The target was a muconolactone isomerase domain-containing protein from Actinocatenispora.

Target sequence: MRMMLRFEVDTEAGNELLRSGEMQKGMERMLGMLKPEAAYFFPVNGCRGGFLVFDLADPSQLVTLTEPLWTMLHARIEVTPAMSLDDLTSGLSSLAAS

Starting minibinder sequence: SDKERIKEILFAFIFWMMQTDYIALHNQGKTNAEIVDEVLDLYGKIAEIDPEMYDQLAEEFRAFVAAQ

All structures and binding effects described here were computed rather than measured, and may be mistaken.

## Step 1: W16A

Trp16, in the binder's first helix, lay against target Phe41, Phe42, Pro43 and Arg48. When it was replaced with alanine, the modelled interface improved, and this variant became the reference, the design against which later steps were compared.

Ala16 touched only Phe41, but binder Phe13, Met17 and Thr20 gained contacts with target Phe7, Met23 and Pro43, respectively. Phe13 lost target Met23, and binder Ile49 lost target Lys25. Removing the bulky ring may have let the helix settle more favorably.

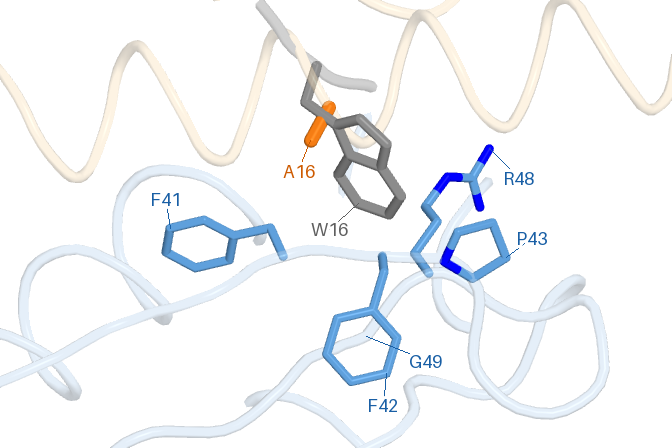
W16A, with the old side chain in gray, the new one in orange, and target Phe41, Phe42, Pro43 and Arg48 in blue. Throughout, dashed lines are the polar contacts of just the one model drawn; some don't hold up in repeat predictions, and the text doesn't count them.

## Step 2: K45E

This replacement reversed the charge of Lys45, which rested on target Arg19, Ser20 and Gly21 from the binder's second helix. The variant came out far behind in the prediction and could not be placed reliably on the target. Lysine's long, flexible chain may have fitted this surface better than the shorter glutamate.

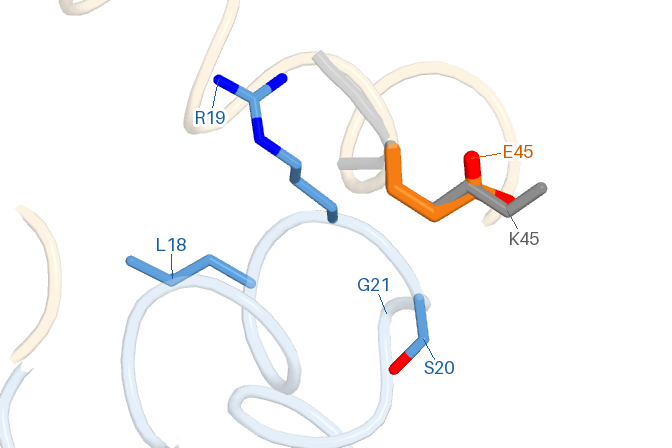
K45E beside target Leu18, Arg19, Ser20 and Gly21.

## Step 3: L42E

Leu42, also in the binder's second helix, contacted target Asn15, Leu18 and Arg19. Glutamate here was predicted to be severely damaging. No dependable binding arrangement emerged, plausibly because a charged group was a poor partner for the target's nonpolar Leu18.

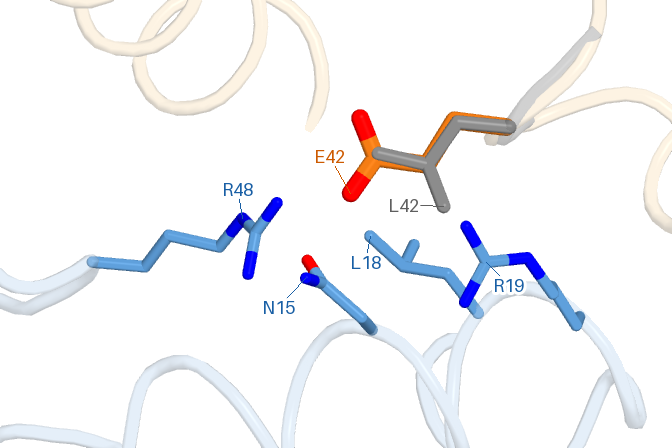
L42E laid onto the reference pose, with target Asn15, Leu18, Arg19 and Arg48.

## Step 4: M17Q

Glutamine replaced Met17, which reached from the binder's first helix to target Met23, Met27 and Arg48. The modelled interface deteriorated sharply, leaving the binder's position uncertain. The two side chains are similar in size, so the likely cost was putting a polar amide among hydrophobic neighbors.

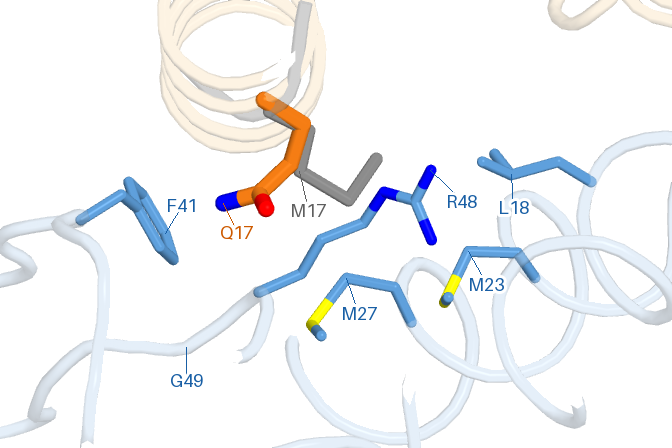
M17Q among target Met23, Met27, Phe41 and Arg48.

## Step 5: L42G

Glycine at binder position 42 removed the side chain that had met target Asn15, Leu18 and Arg19. This design fell well behind the reference in the prediction and gave no convincing complex. As with glutamate, lost hydrophobic packing was a probable cause, and glycine's flexibility may also have loosened the helix.

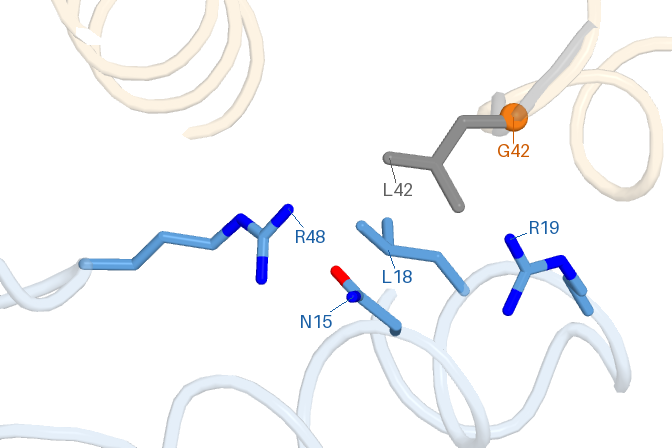
L42G overlaid on the reference pose, near target Asn15, Leu18 and Arg19.

## Step 6: I46F

Ile46, in the binder's second helix, leaned on target Gln24. Its replacement with phenylalanine was predicted to be damaging. The new contacts could not be assigned with confidence, but a rigid aromatic ring may have been too broad for the space isoleucine occupied.

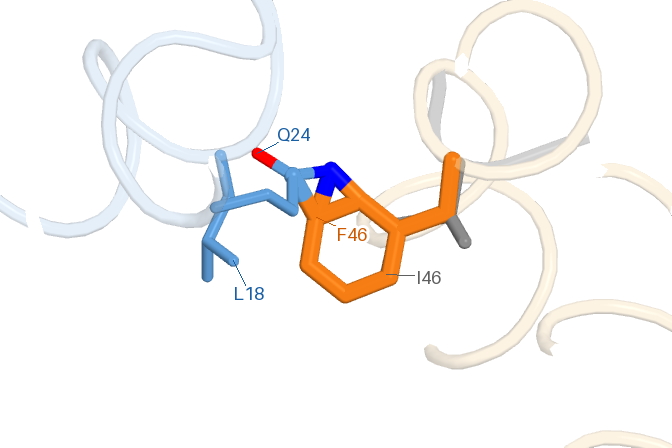
I46F next to target Leu18 and Gln24.

## Step 7: D21W

Tryptophan took the place of Asp21, which formed a salt bridge from the binder's first helix to target Arg48. The modelled interface deteriorated greatly, and the binder had no well-defined placement. A neutral ring cannot supply that charge pairing, and its bulk may have added to the penalty.

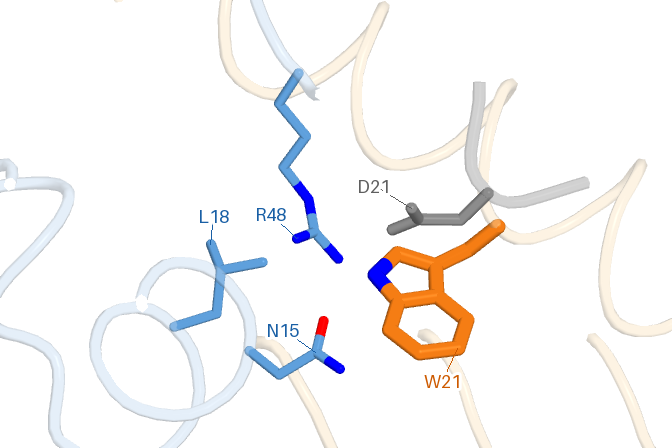
D21W with target Asn15, Leu18 and Arg48.

## Step 8: F13I

Phe13, in the binder's first helix, sat among target Phe7, Met27 and Phe41. The isoleucine variant came out behind in the prediction, with its binding geometry unresolved. Although still hydrophobic, the shorter, branched side chain probably could not fill this aromatic patch as the flat ring had.

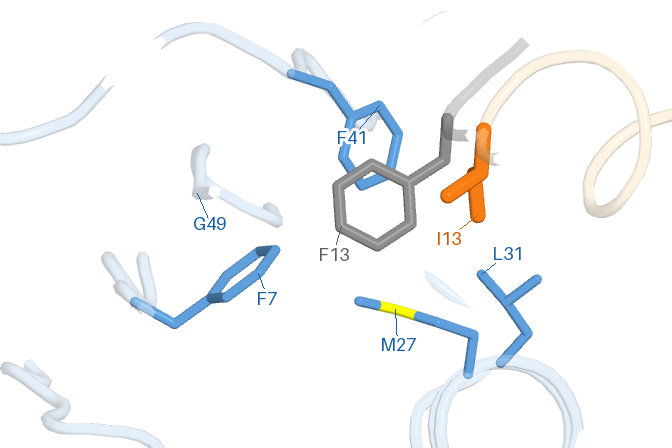
F13I facing target Phe7, Met27, Leu31 and Phe41.

## Step 9: M17Y

Binder Met17, in contact with target Met23, Met27 and Arg48, was changed to tyrosine. The replacement was predicted to be highly damaging and yielded no trustworthy pose. Methionine can bend around its neighbors, whereas tyrosine may have crowded them while, like glutamine, bringing in a polar group.

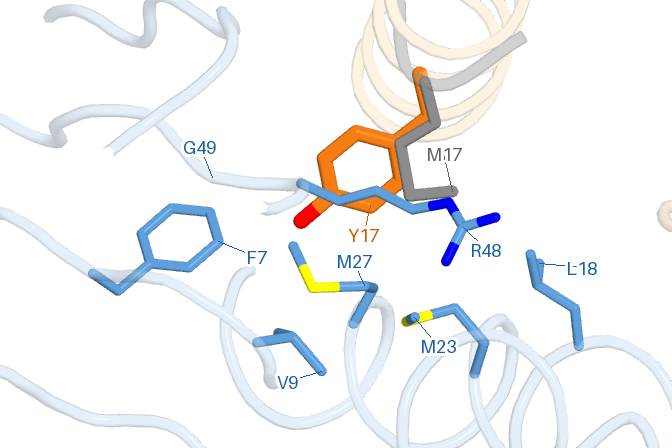
M17Y amid target Phe7, Leu18, Met23, Met27 and Arg48.

## Step 10: T20I and I46H

Both binder helices changed here. Thr20, which touched target Pro43, became isoleucine, and Ile46, which touched target Gln24, became histidine. The modelled interface deteriorated, and neither new side chain could be located reliably. A ring at position 46 may again have fitted poorly, but neither replacement was tried alone, so their effects could not be separated.

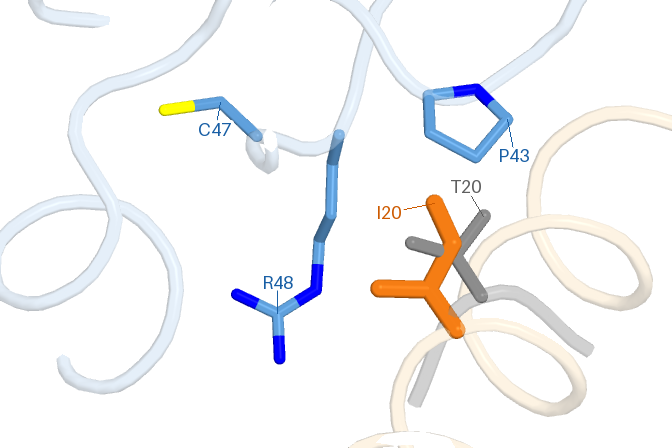
T20I near target Pro43, Cys47 and Arg48.

## Step 11: D50T

Asp50, in a binder loop, only grazed target Gln24. With threonine there, the design finished far behind in the prediction and lacked a credible bound position. So faint a contact did not explain the result, though aspartate may have helped shape the loop.

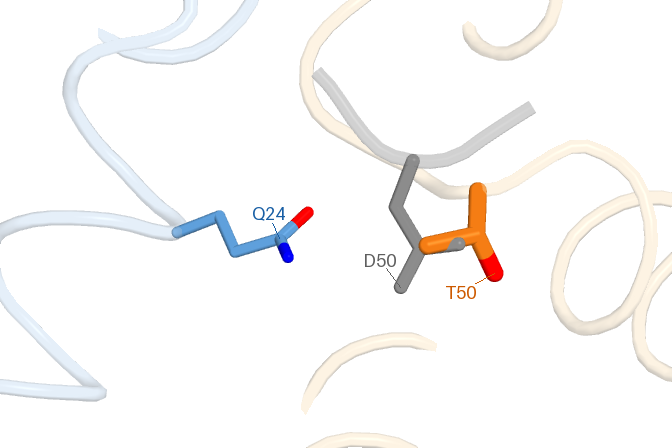
D50T and target Gln24.

## Step 12: K45F

Phenylalanine replaced binder Lys45 where it ran along target Arg19, Ser20 and Gly21. This was predicted to be strongly damaging, and how the proteins met became unclear. A stiff, nonpolar ring perhaps could not follow this polar stretch as lysine had.

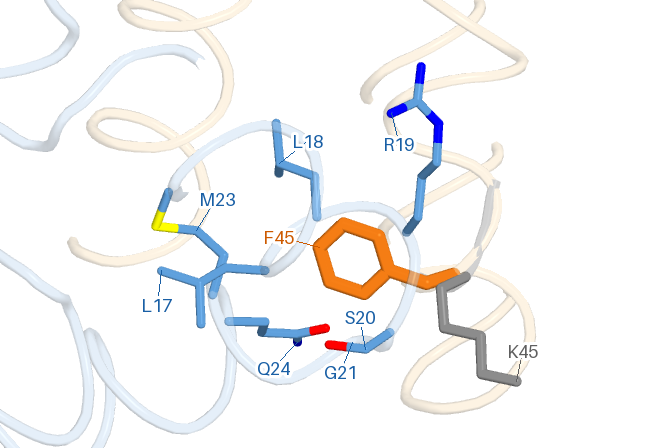
K45F superposed on the reference pose, beside target Arg19, Ser20 and Gly21.

## Step 13: K45Q and I46Y

Binder Lys45, against target Arg19, Ser20 and Gly21, became glutamine, while its neighbor Ile46, against target Gln24, became tyrosine. The modelled interface deteriorated markedly, with no reliable contacts to inspect. Losing the lysine and adding a ring at position 46 both echoed earlier setbacks, so either or both could have been responsible.

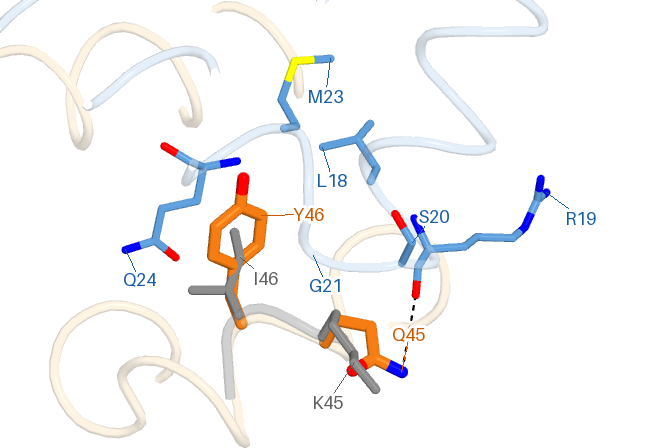
K45Q and I46Y alongside target Arg19, Ser20, Gly21 and Gln24.

## Step 14: L10Y

Leu10, in the binder's first helix, touched target Gln24 and Met27. Tyrosine in its place was predicted to be highly advantageous, and L10Y joined W16A in the reference.

Tyr10 kept both contacts, reached target Met23 and made a hydrogen bond to the backbone of Gln24. Nearby, binder Ile6 gained target Glu28, binder Phe13 regained target Met23, and binder Met17 traded Met23 for target Phe41. Binder Lys45 lost target Gly21. Tyrosine probably suited this target helix because it offered both a broad packing surface and a hydrogen-bonding group.

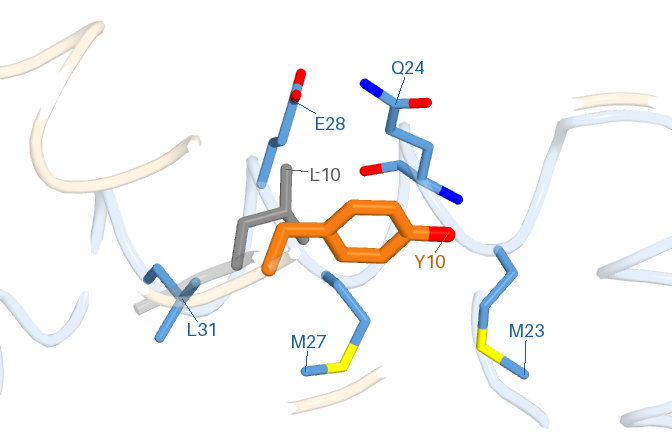
L10Y against target Met23, Gln24, Met27, Glu28 and Leu31.

## Step 15: I14Y

One turn along the binder helix, Ile14 made only glancing contact with target Leu18. Replacing it with tyrosine put the design far behind the new reference in the prediction.

Tyr14 formed a hydrogen bond to target Gln24, and binder Tyr10, Thr20 and Lys45 picked up target Glu28, Arg48 and Gly21, respectively. However, Tyr10 lost target Met23, and binder Ile6 lost target Glu28 and Leu31. The larger ring may have disturbed the surrounding fit by more than a hydrogen bond could repay.

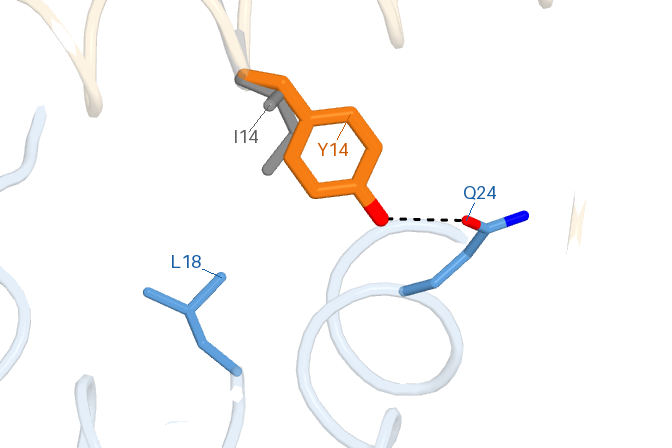
I14Y with target Leu18 and Gln24.

## Step 16: M17A

In the reference, binder Met17 now lay against target Phe41, Phe42 and Arg48. When it was trimmed to alanine, the modelled interface deteriorated severely, and no secure pose remained. With its neighbors unchanged, the small methyl group probably left a gap.

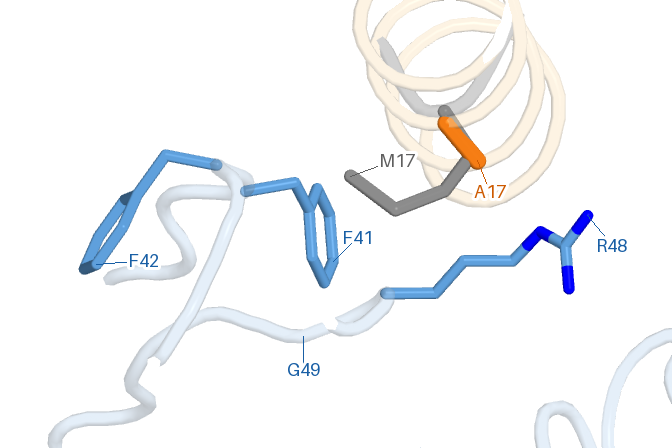
M17A laid onto the reference pose, by target Phe41, Phe42 and Arg48.

## Step 17: I14Y and M17A

The two preceding replacements were combined, changing binder Ile14, which brushed target Leu18, and binder Met17, which contacted target Phe41, Phe42 and Arg48. The pair came out ahead in the prediction, and both were kept.

Tyr14 now rested on Leu18 as well as hydrogen bonding to target Gln24, while Ala17 retained only Arg48. Binder Tyr10 gained target Glu28 and Leu31, and binder Ala12 reached Phe41. Binder Ile6 and Tyr10 lost the same contacts as in step 15, so those losses alone did not explain that setback.

Each replacement had been predicted to be very damaging alone, so the benefit belonged to the pair. Positions 14 and 17 lie about a helical turn apart, and alanine may have made room for tyrosine while tyrosine restored the missing bulk.

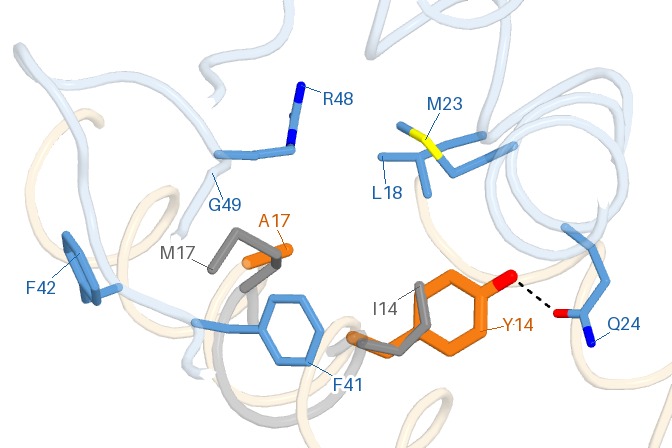
I14Y and M17A with target Leu18, Gln24, Phe41, Phe42 and Arg48.

## The resulting design

The best design overall carried L10Y, I14Y, W16A and M17A, and came out far ahead of the start in the prediction, with a confidently modelled interface.

Final sequence: SDKERIKEIYFAFYFAAMQTDYIALHNQGKTNAEIVDEVLDLYGKIAEIDPEMYDQLAEEFRAFVAAQ

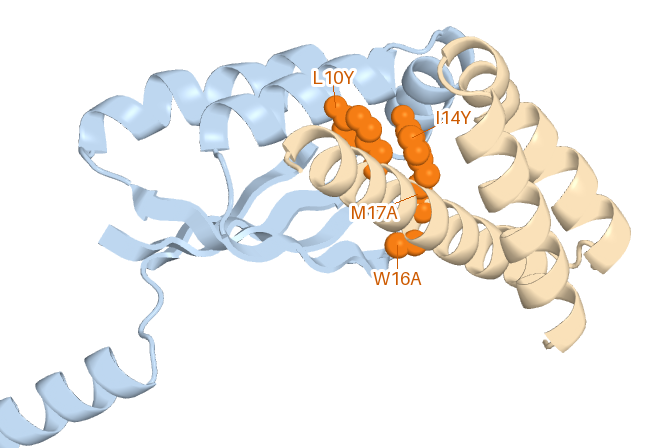
The whole final complex, with the target in pale blue, the binder in pale orange and the side chains that differed from the start as orange spheres.

## What the predictions favored

On the binder's first helix, the predictions favored aromatic residues. Tyr10 lay along target Gln24, Met27, Glu28 and Leu31, Phe13 sat among target Phe7, Met23, Met27 and Phe41, and Tyr14 spanned target Leu18 and Gln24. Small side chains complemented them, with alanine preferred at position 16 and, only together with Tyr14, at position 17.

On the second helix, they favored hydrophobic Leu42 against target Leu18, long, flexible Lys45 along target Arg19 to Gly21, and isoleucine at position 46. Binder Asp21 formed a salt bridge with target Arg48, as did binder Asp41, which was never varied, with target Arg19.

The changes to avoid, on these predictions, were rings at binder positions 45 and 46, glutamine or tyrosine at 17, either I14Y or M17A without the other, and loss of the binder's Phe13, Asp21, Leu42, Lys45 or Asp50.